# Substitutions in an antibody Fv against a Comamonadaceae ATPase

The target was an ATPase with chaperone activity from Comamonadaceae, or possibly one domain of it.

Target sequence: MDDTSQIQPPASFADLFRSRAGVLKTPIAEVVARYELCDDLACHLVEQAQTLYHSGNSSEEGVLLGFHSALAAEGSVVTAVEAGWVIQRLAELLEWKAPRLPDGAESA

Starting Fv, with the heavy chain (HC) and light chain (LC) each numbered sequentially: VH: EVQLVQSGAEVKKPGSSVKVSCKASGYNFLFSIMHWVRQAPGQGLEWIGEILPFNDKTKYNQKFKDRATLTVDKSTSTAYMELSSLRSEDTAVYYCARGKGKSPKDPLGVWGQGTLVTVSS VL: DIQMTQSPSSVSASVGDRVTITCKASQSISSNLAWYQQKPGKSPKLLIYKNNNRASGVPSRFSDSGSGTDFTLTISSLQPEDFATYFCQQYYSYPYTFGGGTKVEIK

A model of the two together, with the target as the first chain:
């Protein structure tokens, strides 16, 4: 988060932190920090996802669901709703079909 | 089963460095924050810092920032804490601990067995 | 840094007693407080965090309460295995800081 007074999370991410009334329930600086973490996660996983896919042992969906399972596991740095967002973002970056995720896939 | 297994006790001279290892198993090492905490004999606990293995991002207690270095080896799922310019007051048990997870900040859910570092002339 | 002041430093109690340990933060930490148990020669063990979230395997006789700056750990009926040192810890802001500890001893 540098240079960076212009960093605004996309609506898909910010919505994870809104009430039903549309009000952010989390300070914007914290939302930005979480967005940067989650987007960085997705970006770092691109090469690993491609490597696993080209090993021939997994489909695109299988790779994405495997990463989702790892991100959603106990001890992970991200929350369940964040894990879903990361995987949707990863699919977008790879130009792969977005998977259907268990609970928490998009905005809670 | 989640486990954190640390390297053995060390005896060091003042001015030297020590590097303590923490081998993780039973969870996804890449996506969990690893913390380091120390406890001097008869004293409380002191947080040294943390590292997130997938991007090597660290945060340090300012007290240790100039002497402590946290690293990871992703291929062996091992975290390291190196403390340089050792003094007698650095004598302590050093612990690695994994965060509980699934929240922006979290308590320390799983602890290594501890590594006694003794600094004496 | 947020200073954590823990009291008492020690307490002498009998099996079956109710034991209360307090922890005060120098500024609000919301509910981001954890309690650890440490037996001699062992690592700390997470007991309870963020208002009665007990770690796996921790008995229901352990409870906590508080928000803001004042927090309490309660052991409702002390058992022989509960004689240990207890630490509070804030995880609200960096650096994470711990209380000085409370040693619970057999009377």
């Amino acid at each position: 988060m540098d240079d960076t007074s212009q960093i605004q999370p996309p609506a898909s991410f910010a919505d994870l932190f809104r009430s039903r009334a549309g009000v952010l329930k989390t300070p914007i600086a914290e939302v930005v920090a979480r967005y940067e973490l989650c987007d960085d996660l997705a970006c770092h996983l691109v090469e690993q996802a491609q490597t696993l896919y080209h090993s021939g042992n997994s489909s695109e969906e299988g790779v994405l669901l495997g990463f989702h399972s790892a991100l959603a596991a106990e001890g992970s740095v991200v929350t369940a709703v964040e894990a879903g967002w990361v995987i949707q973002r990863l699919a977008e970056l790879l130009e792969w079909k977005a998977p259907r995720l268990p609970d928490g896939a998009e905005s809670a | 089963e989640v486990q954190l297994v640390q390297s053995g006790a060390e005896v060091k001279k003042p001015g030297s460095s020590v590097k303590v290892s923490c081998k993780a198993s039973g969870y996804n090492f890449l996506f969990s924050i690893m913390h380091w905490v120390r406890q001097a004999p008869g004293q409380g606990l002191e947080w040294i810092g943390e590292i997130l293995p997938f991007n090597d991002k660290t945060k340090y207690n300012q007290k240790f920032k100039d002497r402590a270095t946290l690293t990871v080896d992703k291929s062996t799922s091992t975290a390291y804490m190196e403390l340089s310019s050792l003094r007698s007051e650095d004598t302590a048990v050093y612990y690695c601990a994994r965060g509980k997870g699934k929240s922006p900040k979290d308590p320390l859910g799983v602890w290594g067995q501890g590594t006694l570092v003794t600094v004496s002339s | 840094d947020i200073q954590m002041t823990q009291s008492p430093s020690s307490v002498s109690a009998s099996v079956g007693d109710r034991v209360t340990i307090t922890c005060k933060a120098s500024q609000s930490i919301s509910s981001n407080l954890a309690w650890y148990q440490q037996k001699p020669g062992k690592s700390p063990k997470l007991l309870i965090y963020k208002n009665n979230n007990r770690a796996s395997g921790v008995p229901s006789r352990f409870s906590d309460s508080g928000s803001g700056t004042d927090f309490t750990l309660t052991i409702s009926s002390l058992q022989p295995e509960d004689f240990a040192t207890y630490f509070c810890q804030q995880y609200y802001s960096y650096p994470y800081t711990f209380g000085g500890g409370t040693k619970v001893e057999i009377k």

All structures and binding outcomes here were computed predictions, and none was measured.

## Trial 1

With HC L30V and G101L in place, binding was expected to fall far below that of the starting design, the first running best. HC Leu30 in CDR-H1 had grazed target Gln48, and HC Gly101 in CDR-H3 had lain lightly against target Gly75 and Ser76. The variant could not be placed reliably on the target. Leucine may have crowded that target loop or restricted a bend that glycine allowed, but the effects of the substitutions could not be separated.

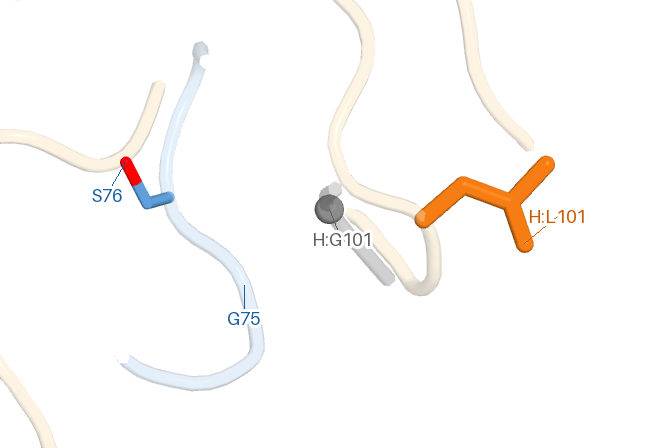
HC G101L beside target Gly75 and Ser76, with the old residue in gray, the new side chain in orange and target residues in blue. Each close-up shows one of several predicted models, with close polar atoms joined by dashes; only those that persist from model to model count as bonds in the text.

## Trial 2

Introduced together, HC N28L and K102V were predicted to impair binding severely. HC Asn28 had only brushed target Ala70. HC Lys102 had been more involved, resting against target Ala73 and Glu74, hydrogen bonding to the backbone of Ala72 and pairing its own backbone with that of Ser76. No dependable bound structure emerged. Valine branches close to the main chain and might have disturbed that pairing, though the loss of HC Asn28 could also have mattered.

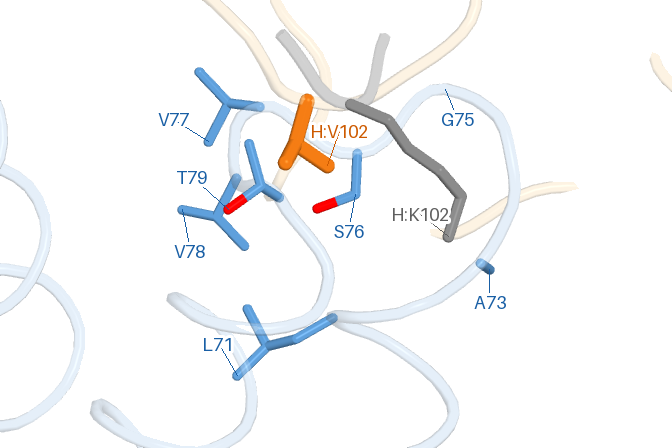
HC K102V laid onto the earlier design's pose, near target Leu71, Ala73 and Gly75 through Thr79.

## Trial 3

The computed verdict on HC F54I and N55Q was that binding held roughly steady. In CDR-H2, HC Phe54 had covered Leu37, Asp40, Leu41 and His44 on a target helix, whereas the smaller isoleucine only skimmed that helix. HC Gln55 kept the asparagine's hydrogen bond to target Asp40 and added packing against Leu41 and His44. Elsewhere, some contacts formed while others, including that of HC Phe31 with target Leu41, disappeared. Gains and losses may have cancelled, and the starting design remained the running best.

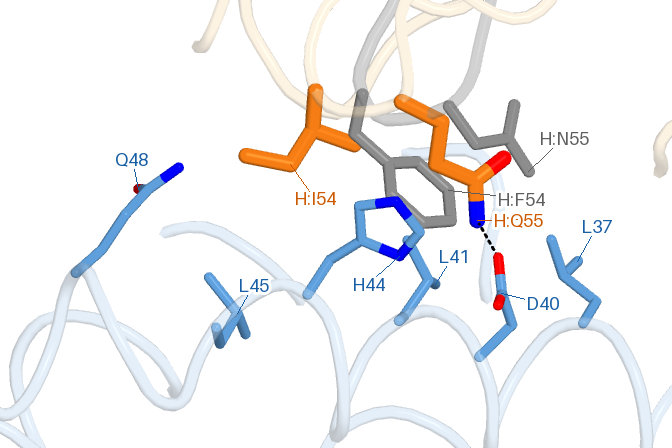
HC F54I and N55Q with target Leu37, Asp40, Leu41, His44, Leu45 and Gln48.

## Trial 4

Taken as a pair, HC R98H and G101T appeared to disfavor binding in the model. HC Arg98 had made glancing contact with target Glu74 and Gly75, as had HC Gly101 with Gly75 and Ser76. The variant's position on the target was uncertain. A shorter, mostly neutral histidine may have lost attraction to the acidic Glu74, or position 101 may have tolerated side chains poorly, which would also fit trial 1.

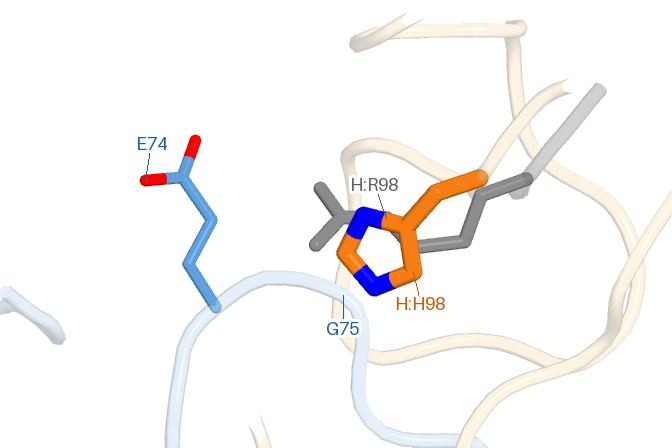
HC R98H near target Glu74 and Gly75.

## Trial 5

The binder with HC K102G was predicted to outbind the running best, and it took that place. Glycine gave up the lysine's packing against target Ala73 and Glu74 and its hydrogen bond to Ala72, but retained the main-chain bond to Ser76. This suggested that the backbone mattered more here than the side chain. Glycine's flexibility may have eased the fit against the target loop, a reading compatible with the poor result for the valine-containing pair in trial 2.

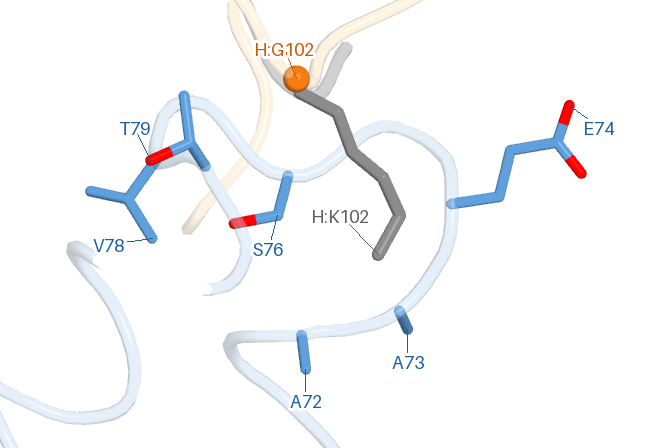
HC K102G with target Ala72, Ala73, Glu74, Ser76, Val78 and Thr79.

## Trial 6

HC P104L with G109A was entered as a predicted improvement on the running best, and both were carried forward. HC Pro104 had leaned on target Arg34, whereas leucine settled against Leu37 and Val77, nonpolar partners well suited to it. HC Arg98 also gained a salt bridge to target Glu74. HC position 109 made no lasting target contact as either glycine or alanine. The new hydrophobic packing offered the more direct explanation, but an effect of alanine on the shape of CDR-H3 remained possible.

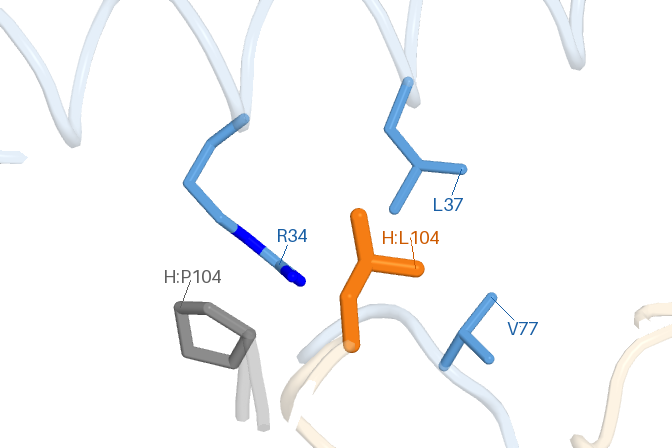
HC P104L with target Arg34, Leu37 and Val77, the old binder laid onto the new pose.

## Trial 7

Once HC F54H and L104M were made, binding was expected to drop sharply relative to the running best. Histidine still met target Leu41 and His44 but lost the phenylalanine's packing against Leu37 and Asp40. Methionine reached target Leu37 and Val77, as leucine had, while the salt bridge from HC Arg98 to target Glu74 disappeared. A smaller, more polar ring probably covered the helix less well, although the more flexible methionine could have shared the cost.

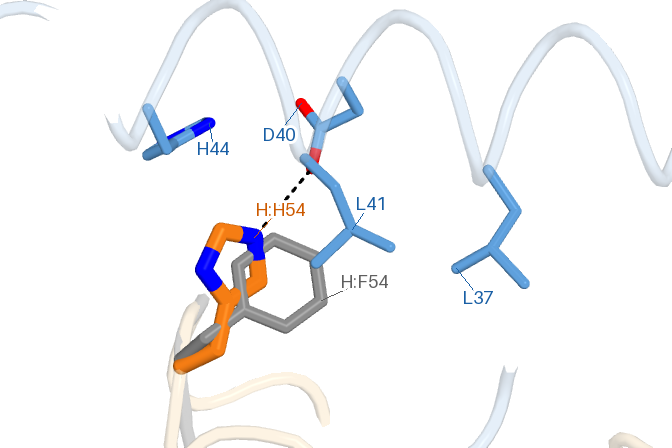
HC F54H with target Leu37, Asp40, Leu41 and His44.

## Trial 8

When introduced into this binder, LC N51V had essentially no effect on predicted binding. Neither asparagine nor valine at this CDR-L2 position touched the target consistently, so exchanging a polar side chain for a nonpolar one had no evident contact to alter. The running best was unchanged.

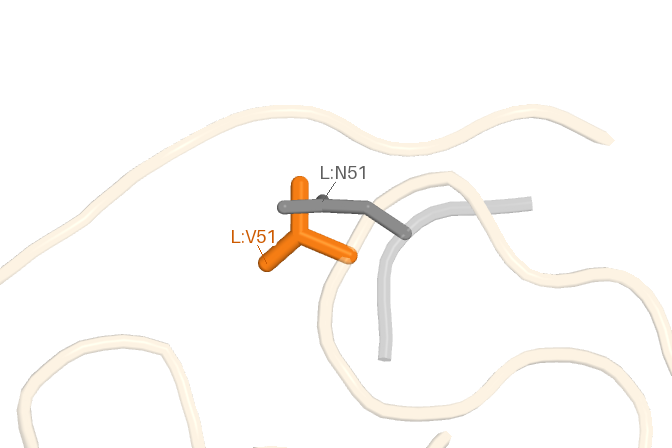
LC N51V, with no target residue close enough to be drawn.

## Trial 9

For HC F31Y and R98K, the computed verdict was much weaker binding. HC Phe31 had nestled among target Leu41, Leu45, Ala70 and Leu71. Tyrosine kept most of this packing and the main-chain bond to target Val77, but lost Leu45. HC Lys98 merely grazed target Gly75 and did not reproduce the arginine's salt bridge to Glu74. HC Leu104 also left target Val77, while HC Asn28 gained a hydrogen bond to the backbone of target Ala70. A hydroxyl in nonpolar surroundings, the shorter reach of lysine, or both could explain the decline.

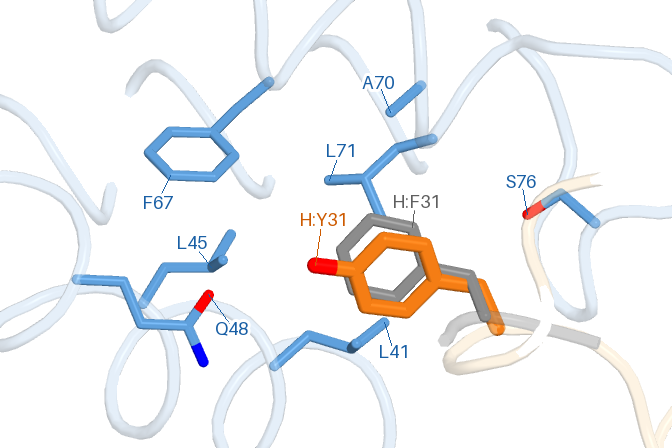
HC F31Y among target Leu41, Leu45, Gln48, Phe67, Ala70, Leu71 and Ser76.

## Trial 10

Taken together, HC R98N and G102W appeared to disfavor modelled binding strongly. Asparagine at HC position 98 lost the salt bridge to target Glu74 and found no stable partner on the target. Tryptophan preserved the glycine's backbone bond to target Ser76 and added packing against Thr79. HC Tyr27 and Asn28 also picked up contacts with target Ala70 and Glu74, respectively. These additions apparently could not offset the loss of the arginine, of glycine's flexibility, or of both.

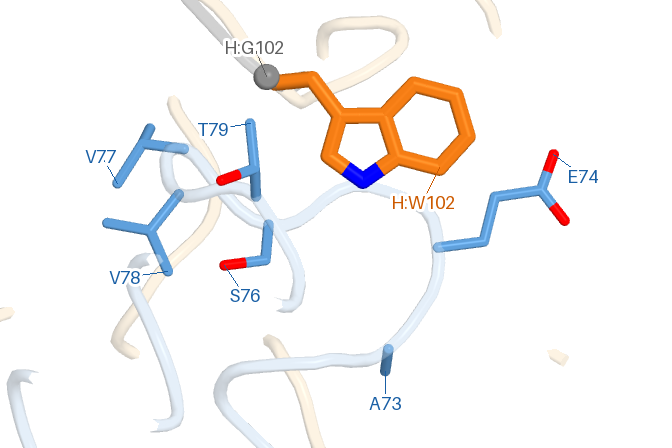
HC G102W with target Ala73, Glu74 and Ser76 through Thr79.

## Trial 11

The binder with HC N55Y and G99T roughly matched the running best in predicted binding and was not kept. HC Tyr55 retained the asparagine's hydrogen bond to target Asp40 and its contact with His44, and it also lay against Asp40 and Leu41 and bonded to the Leu41 backbone. However, neighboring HC Phe54 shifted from target Leu37 and Asp40 toward Leu45. HC position 99 only brushed target Gly75 before and after. The adjacent rings may simply have redistributed coverage of the same helix.

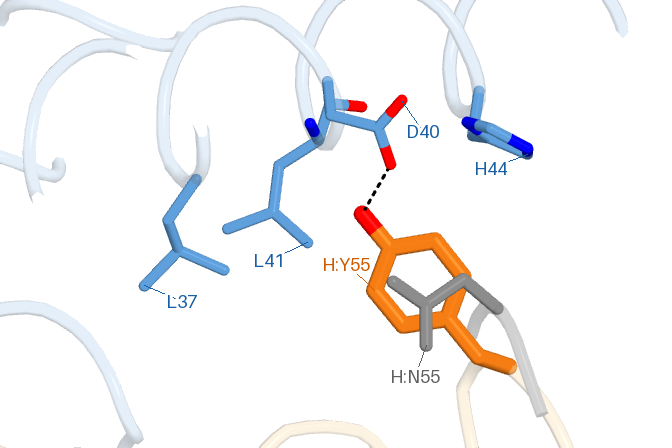
HC N55Y with target Leu37, Asp40, Leu41 and His44.

## Trial 12

HC F31L with S103P was entered as a large predicted regression from the running best. HC Phe31 and Ser103 had both formed main-chain hydrogen bonds with target Val77, and the variant yielded no trustworthy complex. Proline lacks a backbone amide hydrogen and constrains the chain, so it may have disrupted that pairing. Leucine may also have covered the patch around target Leu45 and Leu71 less fully than the aromatic ring had.

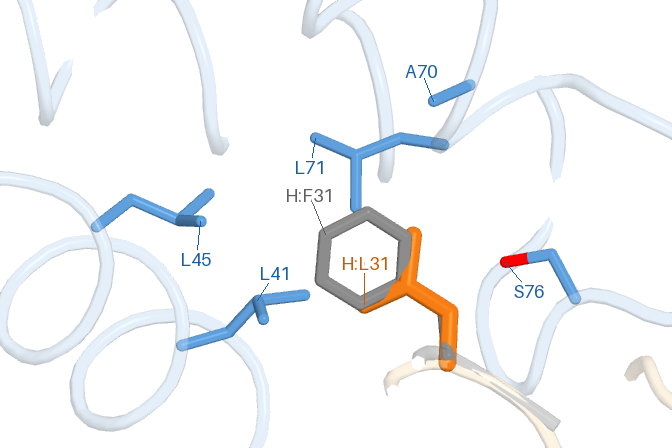
HC F31L with target Leu41, Leu45, Ala70, Leu71 and Ser76.

## Trial 13

With HC F29I and LC N51V, binding was expected to increase, and this variant became the running best. Neither position had a persistent target contact before or after, and HC Arg98 actually lost its salt bridge to target Glu74, so the contacts did not explain the gain. Since LC N51V alone had been neutral on the same background in trial 8, the benefit probably came from HC F29I or from the combination, perhaps through a change in how CDR-H1 was supported.

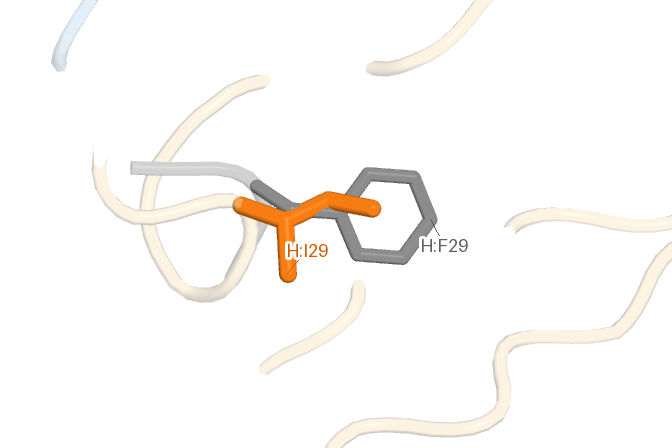
HC F29I, with no target residue near enough to be shown.

## Trial 14

Introducing LC V51T left predicted binding about where it was, and valine was retained. Threonine resembles valine in shape but carries a hydroxyl, and neither engaged the target steadily. Together with trial 8, this suggested that the position was fairly indifferent to polarity among small side chains.

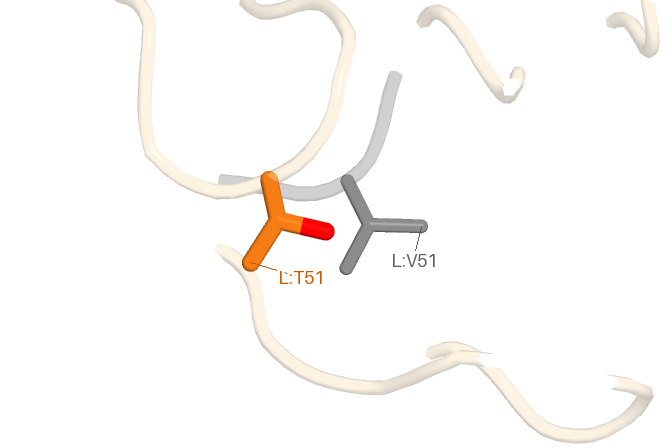
LC V51T, with no target residue within drawing range.

## Trial 15

The verdict on HC K100G was that computed binding worsened. In the running best, HC Lys100 had only light contact with target Glu74 and Gly75, although it had formed a salt bridge with Glu74 in the starting design. Glycine kept just the touch on Gly75, and HC Leu104 lost its packing against target Val77. Removing the lysine may have reduced electrostatic attraction or loosened CDR-H3. The benefit of glycine at position 102 thus did not extend to this nearby site.

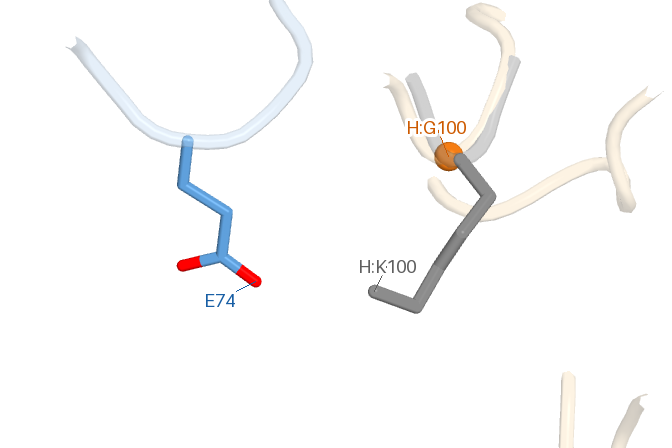
HC K100G near target Glu74.

## Trial 16

Considered jointly, HC F54W and R98K appeared to disfavor binding in the prediction. Tryptophan lay against target Leu37, Leu41 and Val77 and hydrogen bonded to Asp40, but gave up the phenylalanine's contact with His44. HC Leu52 and Leu104 both lost their hold on target Val77, suggesting that the larger ring had displaced them. At HC position 98, the hydrogen bond moved from the backbone of target Glu74 to that of Gly75. Either substitution could have been responsible, and neither was kept.

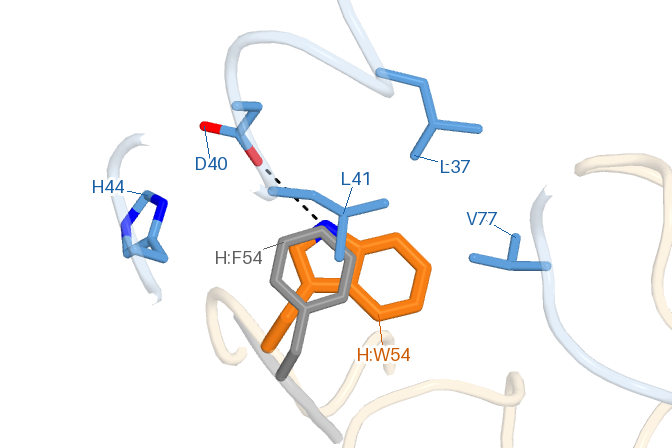
HC F54W with target Leu37, Asp40, Leu41, His44 and Val77.

## The resulting design

The overall best was the design from trial 13, carrying HC F29I, K102G, P104L and G109A together with LC N51V. It was predicted to bind far better than the starting design, and its interface was modelled with confidence.

Final sequence: VH: EVQLVQSGAEVKKPGSSVKVSCKASGYNILFSIMHWVRQAPGQGLEWIGEILPFNDKTKYNQKFKDRATLTVDKSTSTAYMELSSLRSEDTAVYYCARGKGGSLKDPLAVWGQGTLVTVSS VL: DIQMTQSPSSVSASVGDRVTITCKASQSISSNLAWYQQKPGKSPKLLIYKVNNRASGVPSRFSDSGSGTDFTLTISSLQPEDFATYFCQQYYSYPYTFGGGTKVEIK

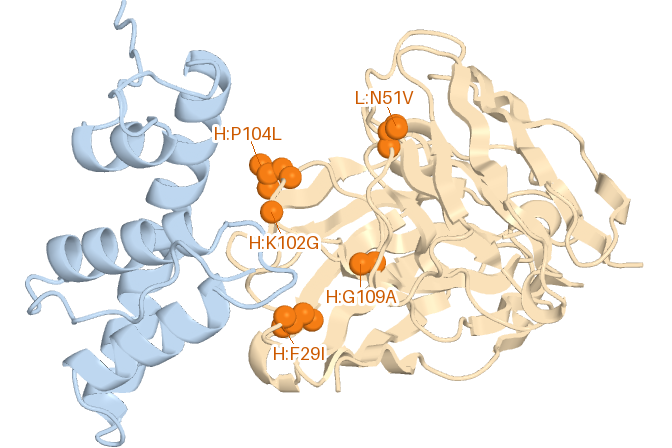
The whole final complex, with the target in pale blue, the binder in pale orange and the side chains that differ from the start as orange spheres.

## What this target wanted from a binder

The predictions favored a heavy-chain interface that combined nonpolar packing on the target's helices with backbone pairing along its Glu74 to Val77 loop. HC Phe31 sat among target Leu41, Leu45, Phe67, Ala70 and Leu71, and HC Phe54 covered the helix face from Leu37 to His44. Aliphatic HC Ile33, Leu52 and Leu104 gathered around target Val77. No variant replacing either phenylalanine did better, though isoleucine at HC position 54 was tolerated alongside Gln55. Every side chain tried at HC position 55 supplied a hydrogen bond to target Asp40.

Along the target loop, the favored design bonded HC Ser32 to the backbone of Gly75, and the main chains of HC Phe31 and Gly102 to Val77 and Ser76, respectively. Single substitutions supported glycine over lysine at HC position 102 and lysine over glycine at 100. The predictions also favored keeping HC Arg98 near target Glu74, although a salt bridge was not essential.

The predictions argued against replacing HC Phe31, Arg98 or Gly101, and against histidine or tryptophan at HC position 54, valine or tryptophan at 102, and proline at 103. All of these came in paired substitutions, so their individual costs remained uncertain. Overall, added contacts alone were a poor guide, and the models favored hydrophobic side chains that fitted beside their neighbors while leaving the backbone free to pair with the target loop.